# Mutating a nanobody against a DUF1493 family protein

A histidine sits on a strand of this target, a DUF1493 family protein from Nevskiaceae, with serines and acidic side chains nearby. Our binder, a 117-residue nanobody, is modelled against this surface.

Target sequence: MLKELKDSALSLAFKAFLNEKFKDYGEVLDCEFDTTANRLSLHALLRGESAPVSAAVERYKIKRDVAGAYIVLHELSSSREWLTRLLNALFAGKRYAVPAAVGALL

Starting nanobody: DVQLVESGGGVVQPGGSLRLSCVASGYATSSGRMGWYRQAPGKEREKVAHIFGDGFTVYADSAKGRFTISRDESKNTVYLQMNSLRPEDTAAYYCRAKPLYQILPYWGQGTLVTVSS

Folding the sequences together gives this model.
Amino acid sequence: MLKELKDSALSLAFKAFLNEKFKDYGEVLDCEFDTTANRLSLHALLRGESAPVSAAVERYKIKRDVAGAYIVLHELSSSREWLTRLLNALFAGKRYAVPAAVGALL
Amino acid sequence: DVQLVESGGGVVQPGGSLRLSCVASGYATSSGRMGWYRQAPGKEREKVAHIFGDGFTVYADSAKGRFTISRDESKNTVYLQMNSLRPEDTAAYYCRAKPLYQILPYWGQGTLVTVSS
């Protein structure tokens, strides 16, 4: 119950962040964190496409230092093979600073 | 009015199989997320498997290779095929529906799975 509330709040904050940062490429329609399993998933409608795609981070890690919190994405997947390859090429293994609102919930 | 009705739980020996069913009404199972969760006594409820609107599936590590989530759109039903069952799979299993436009999900009543010799 408390986990579901935290995961819902985190999901809303991250959805808003992604939609602001990536608005020129499409819209995230929903986003869900599972902070017990360190996974997240989403539906997105990419610009120029007629139907949403599904994608997931199969595993992430959170690292913290005095400057803040960072997310490392280990393995990404999606409903399309080319997108899975692209997501892993762009994001897998890299460290990203998370926004303060997201970091506070992680 | 969304309703989710689970069935197919029971008692089974280790190594056995069960298929859980979740019949949805008031919600098309392809219009958002559908999933199975489980809660063992004294533990938090945990994700087992999700199926997305486009058929994409995601599994918990404990379920990979043993469990399969699927959907039959003609019956508006989502299934969980559980093979190679182990005592640690003993739990109440819940169906969950999450529409894209809503913050909160809908839950079924649960179906009990007991794996014991």
């Amino acid at each position: 119950m408390l986990k579901e509330l935290k995961d819902s709040a985190l999901s809303l904050a991250f959805k808003a962040f992604l939609n602001e940062k990536f608005k020129d490429y499409g819209e995230v329609l929903d986003c869900e964190f599972d902070t017990t399993a360190n996974r997240l998933s989403l539906h997105a409608l990419l610009r120029g496409e007629s139907a949403p795609v599904s994608a997931a981070v199969e595993r992430y890690k959170i690292k913290r230092d005095v400057a803040g919190a960072y997310i490392v994405l280990h393995e990404l997947s999606s409903s399309r093979e080319w997108l899975t390859r692209l997501l892993n090429a762009l994001f897998a293994g890299k460290r990203y600073a998370v926004p303060a609102a997201v970091g506070a919930l992680l | 009015d969304v309703q989710l009705v689970e069935s197919g739980g029971g008692v089974v020996q280790p190594g056995g199989s069960l298929r859980l069913s979740c019949v949805a009404s008031g919600y098309a199972t392809s219009s958002g997320r559908m999933g199975w969760y489980r809660q063992a006594p004294g533990k938090e409820r945990e994700k087992v498997a999700h199926i997305f609107g486009d058929g994409f599936t995601v599994y918990a590590d404990s379920a990979k290779g043993r469990f399969t989530i699927s959907r039959d759109e003609s019956k508006n039903t989502v299934y969980l095929q559980m093979n190679s069952l182990r005592p640690e799979d003993t739990a109440a299993y819940y169906c969950r529906a999450k529409p894209l436009y809503q913050i909160l999900p809908y839950w079924g009543q649960g179906t009990l799975v007991t794996v014991s010799s």

All structures and binding effects here are computed predictions, not laboratory measurements. Numbering runs sequentially along each chain, without an antibody scheme. Each candidate mutates the nanobody and is compared with the working design, the best so far.

## Candidate 1: F56S

Binder F56, in CDR2, rests against target S54, A55, A56, S77, S78 and S79. All told, the F56S variant is predicted to bind much more weakly, and its placement is uncertain. Serine is probably too small to cover this patch.

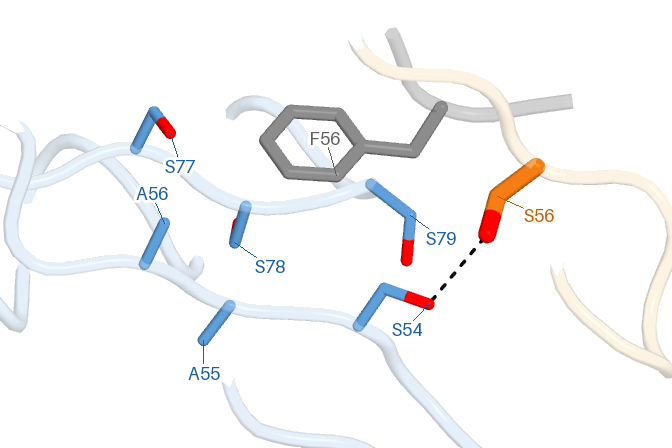
F56S beside target S54–A56 and S77–S79, with the old side chain gray, the new one orange and target residues blue. Only one of the repeated predictions is pictured each time, with dashes for its possible hydrogen bonds; the text goes by what most predictions agree on, which may be fewer bonds.

## Candidate 2: K98H

Binder K98, in CDR3, only grazes target E32. In this model, K98H appears to leave the binder far worse at binding. No reliable pose emerges, but a shorter, mostly neutral histidine may suit this acidic area poorly.

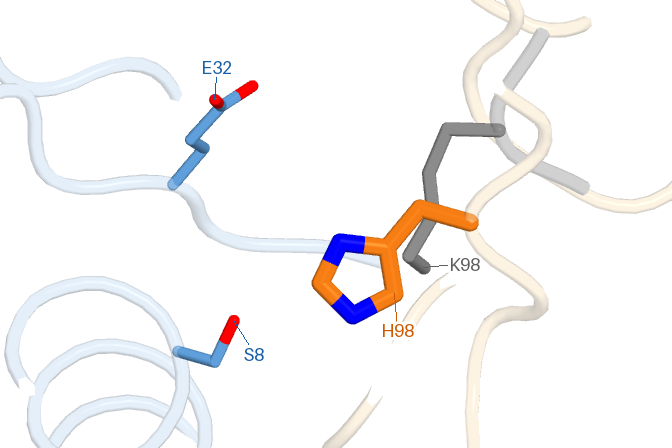
K98H with target S8 and E32.

## Candidate 3: G53P

Binder G53, in CDR2, makes faint contact with target H43. Relative to the working design, G53P is predicted to favor complex formation, and we keep it.

Proline packs against H43 and may also stiffen the loop. Binder K47 gains a salt bridge to target E32, and binder F52 reaches target D30 and L42, although binder R33 loses its hold on target S41.

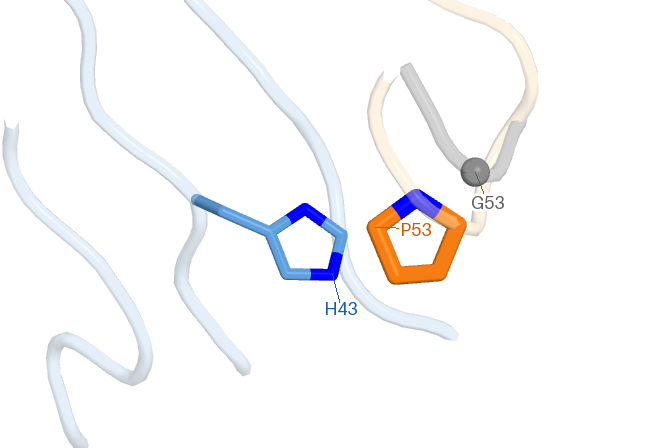
G53P with target H43.

## Candidate 4: F52L

Binder F52, in CDR2, now lies against target D30, S41, L42, H43 and S54. With F52L engineered in, the target is expected to find the binder a tighter partner. This mutation also carries forward.

Leucine packs only on H43, but binder R33 recovers its hydrogen bonds to target S41, and binder R96 its salt bridge to target E32. The smaller side chain plausibly relieves crowding while staying hydrophobic.

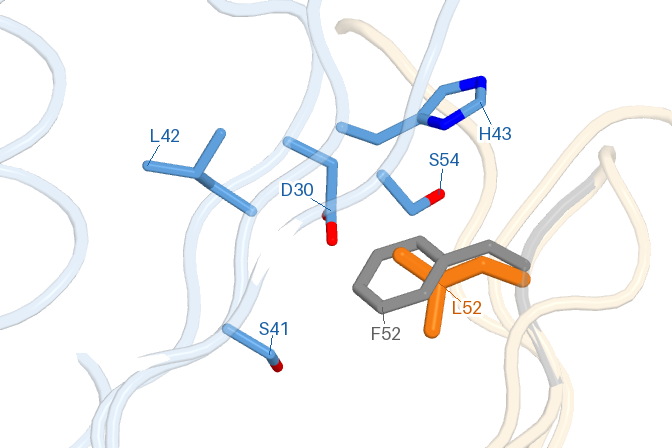
F52L with target D30, S41, L42, H43 and S54.

## Candidate 5: D54N

Binder D54, in CDR2, touches target H43 and hydrogen-bonds to target S79 and to the side chain and backbone of S54. With D54N, the binder underperforms the working design in predicted binding.

Asparagine trades the bonds to S79 and the S54 backbone for one to the target's P52 backbone, and binder R33 and L52 also lose contacts. The carboxylate seems the better match for this cluster of hydrogen-bond donors.

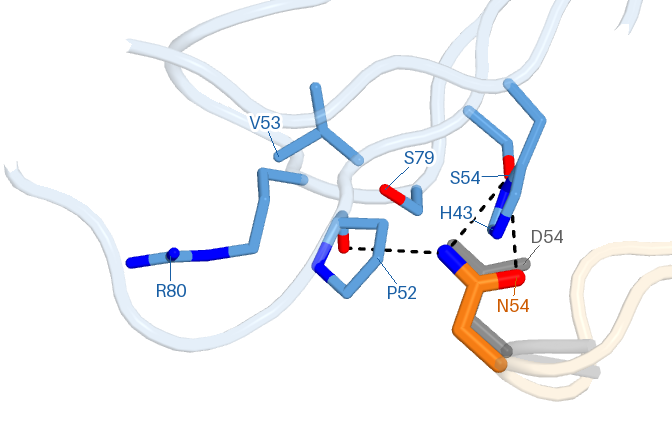
D54N with target H43, P52, V53, S54, S79 and R80.

## Candidate 6: Y59F

Binder Y59, in CDR2, hydrogen-bonds through its backbone to target R39. Y59F has an essentially neutral influence on predicted binding, so tyrosine stays. The bond survives, presumably because it never involved the hydroxyl.

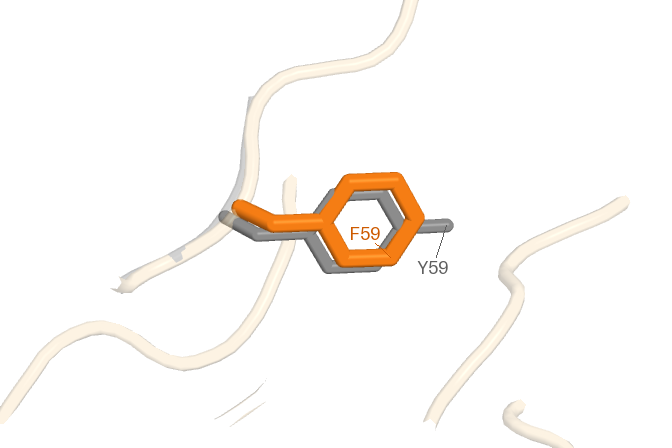
Y59F, with no target residue close enough to draw.

## Candidate 7: T29V

Binder T29, in CDR1, has no lasting contact with the target. All told, the T29V variant is predicted to bind about as well, and we retain threonine. Valine is similarly shaped and likewise stays clear of the target.

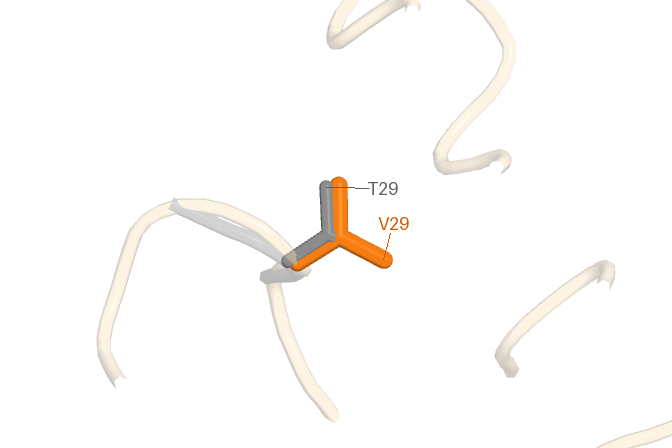
T29V, with no target residue near enough to show.

## Candidate 8: L52N

Binder L52 packs against target H43. In this model, L52N appears to leave the binder much worse at binding.

Asparagine hydrogen-bonds to target S54, but binder R33 loses its bond to the target's S41 backbone and binder F56 slips off target A56. A new polar contact apparently cannot replace hydrophobic packing here.

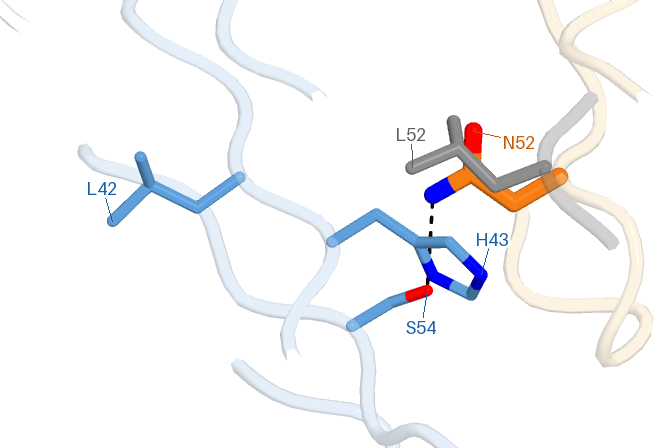
L52N with target L42, H43 and S54.

## Candidate 9: Y101R

Binder Y101, in CDR3, leans on target L29. Relative to the working design, Y101R is predicted to favor complex formation, and we adopt it.

Arginine keeps that packing, adds a salt bridge to target E27 and pairs backbone to backbone with L29. Binder K98 gains a salt bridge to target E32, and binder R33 packs on target D30. These gains seem to outweigh the lost contacts of binder K64 with target E58 and binder L100 with D30.

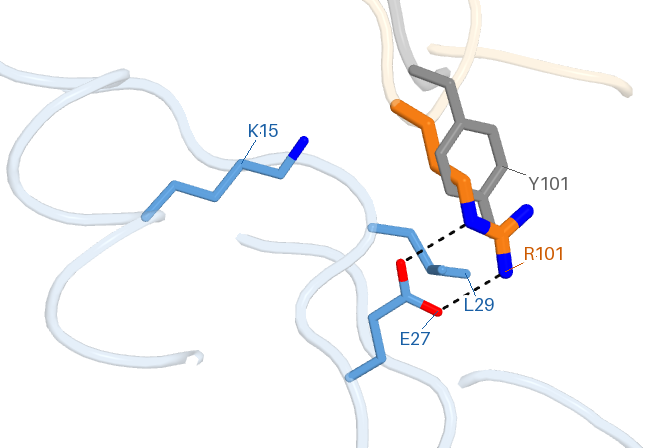
Y101R with target K15, E27 and L29.

## Candidate 10: F56W

Binder F56 still covers target S54–A56 and S77–S79. With F56W engineered in, the target is expected to find the binder a far looser partner.

Tryptophan touches the serines but loses both alanines. Since serine at this binder position also fares badly, the patch probably needs a ring of about phenylalanine's size.

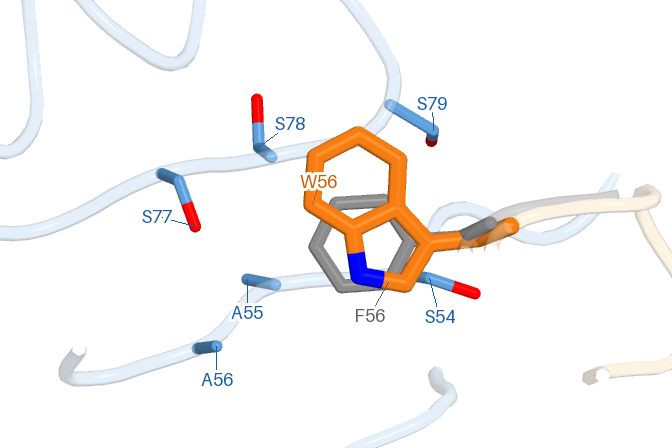
F56W with target S54–A56 and S77–S79.

## Candidate 11: P53E

Binder P53 sits against target H43. With P53E, the binder falls far below the working design in predicted binding, and its position is uncertain. Glutamate may be too long and charged for a spot that accepts glycine and prefers proline.

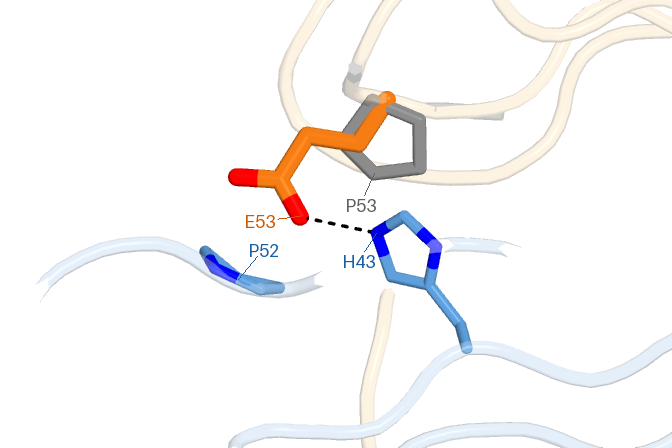
P53E with target H43 and P52.

## Candidate 12: K98R

Binder K98 now forms salt bridges with target D30 and E32, packs on E32 and hydrogen-bonds to the target's C31 backbone. K98R has little influence on predicted binding, so lysine stays.

Arginine loses the C31 bond but keeps the rest. Together with K98H, this suggests that a long, positive side chain is what matters.

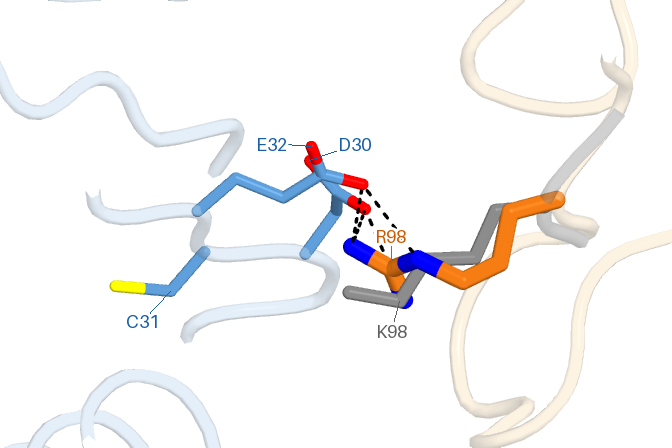
K98R with target D30, C31 and E32.

## Candidate 13: R33Y

Binder R33, in CDR1, packs on and forms salt bridges with target D30 and E32, while hydrogen-bonding to target S41. All told, the R33Y variant is predicted to bind far more weakly.

Tyrosine preserves the packing alone, and binder R101 loses its backbone bond to target L29, among other shifts. Filling the space seems insufficient without arginine's charge and hydrogen-bond donors.

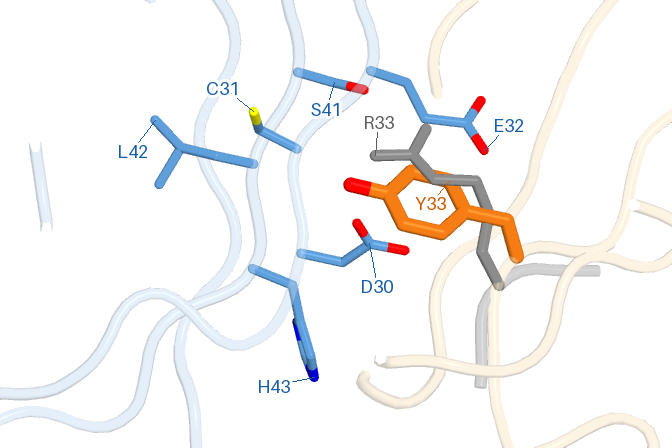
R33Y with target D30–E32 and S41–H43.

## Candidate 14: Y59F

Binder Y59 still makes its backbone bond to target R39, now in a design carrying R101. In this model, Y59F appears to leave binding much the same, and tyrosine remains. The bond again persists, and binder K47 leaves target D34 at no evident cost.

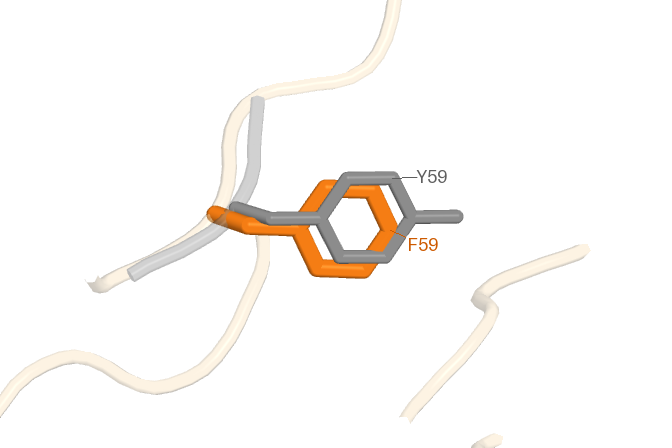
Y59F, with no target residue within drawing range.

## Candidate 15: L100M

Binder L100, in CDR3, packs against target L29 and H43. Relative to the working design, L100M leaves predicted complex formation largely unaffected, so we keep leucine. Methionine holds those contacts and also reaches target D30, apparently serving as an equivalent hydrophobic filler.

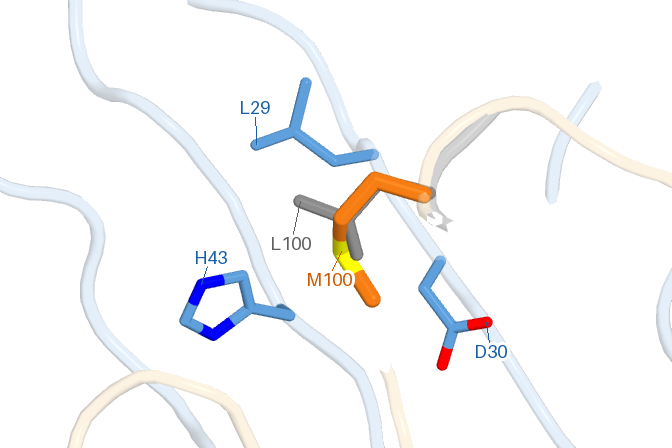
L100M with target L29, D30 and H43.

## Candidate 16: V58I

Binder V58, in CDR2, just brushes target S41. With V58I engineered in, the target is expected to find the binder an almost unchanged partner, and valine stays. Isoleucine makes equally slight contact, and binder R33 loses its bond to the S41 backbone without a clear penalty.

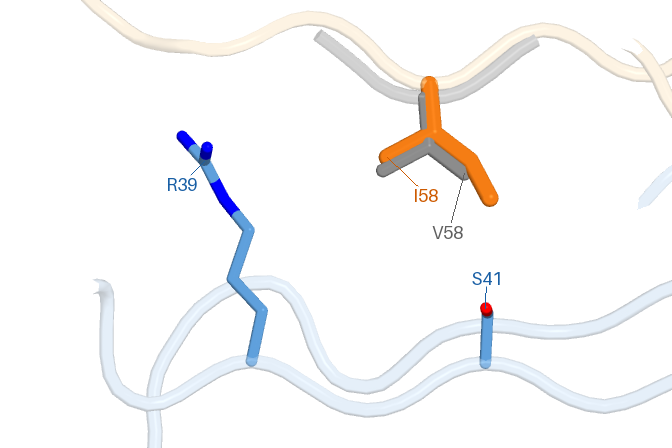
V58I with target R39 and S41.

## Candidate 17: L52Q

In the present working design, binder L52 packs against target S54. With L52Q, the binder underperforms in predicted binding.

Glutamine touches target H43 as well as S54, and binder Y37 gains a hydrogen bond to target E32. However, binder R33 loses its bonds to target S41 and its packing on D30. As with asparagine, a polar amide seems to unsettle this neighboring arginine.

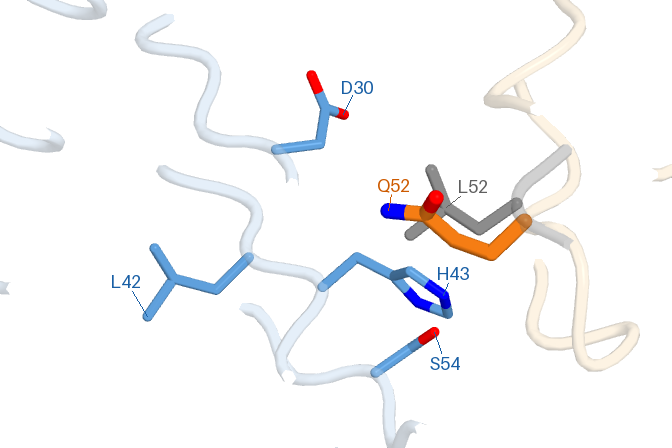
L52Q with target D30, L42, H43 and S54.

## Candidate 18: L100R

Binder L100 lies against target L29 and H43. L100R strongly disfavors predicted binding.

Arginine only skims target K15 and L29, while binder R33 loses its S41 bonds and D30 packing. Given that methionine is tolerated, the likely problem is a positive charge in a hydrophobic spot near K15.

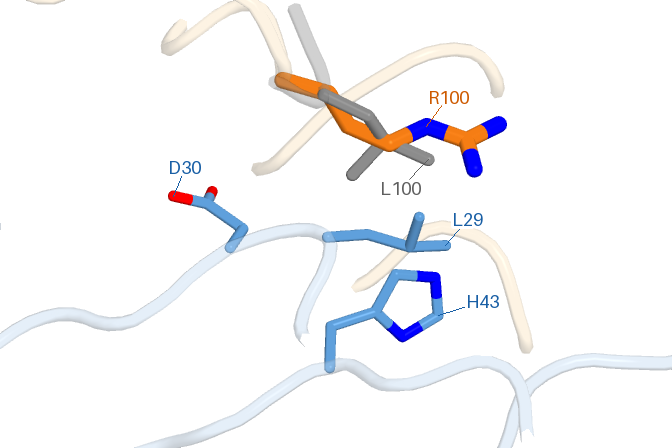
L100R with target L29, D30 and H43.

## The final design

The best design overall is G53P+F52L+Y101R. It is predicted to bind far better than the starting nanobody, with a confidently modelled interface.

Final sequence: DVQLVESGGGVVQPGGSLRLSCVASGYATSSGRMGWYRQAPGKEREKVAHILPDGFTVYADSAKGRFTISRDESKNTVYLQMNSLRPEDTAAYYCRAKPLRQILPYWGQGTLVTVSS

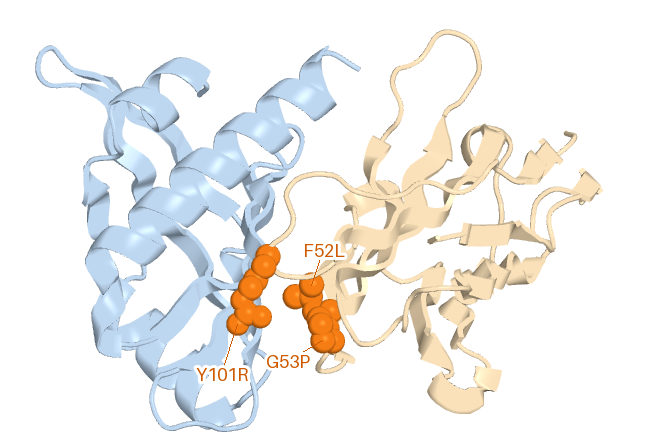
The whole final complex, with the target pale blue, the binder pale orange and the mutated side chains as orange spheres.

## What this target wants

The predictions favor long, positive side chains facing the target's acidic strand: binder R33 and either lysine or arginine at 98 against target D30 and E32, and binder R101 against target E27.

Around target H43 and S54, they favor leucine at binder position 52, proline at 53 and aspartate at 54. Phenylalanine at 56 fits the target's serine and alanine patch, and leucine or methionine at 100 suits target L29 and H43. Binder positions 29, 58 and 59 tolerate the conservative mutations tried.

The models argue against polar amides at binder positions 52 and 54, glutamate at 53, arginine at 100, a much smaller or larger side chain at 56, and giving up the positive charge at 33 or 98.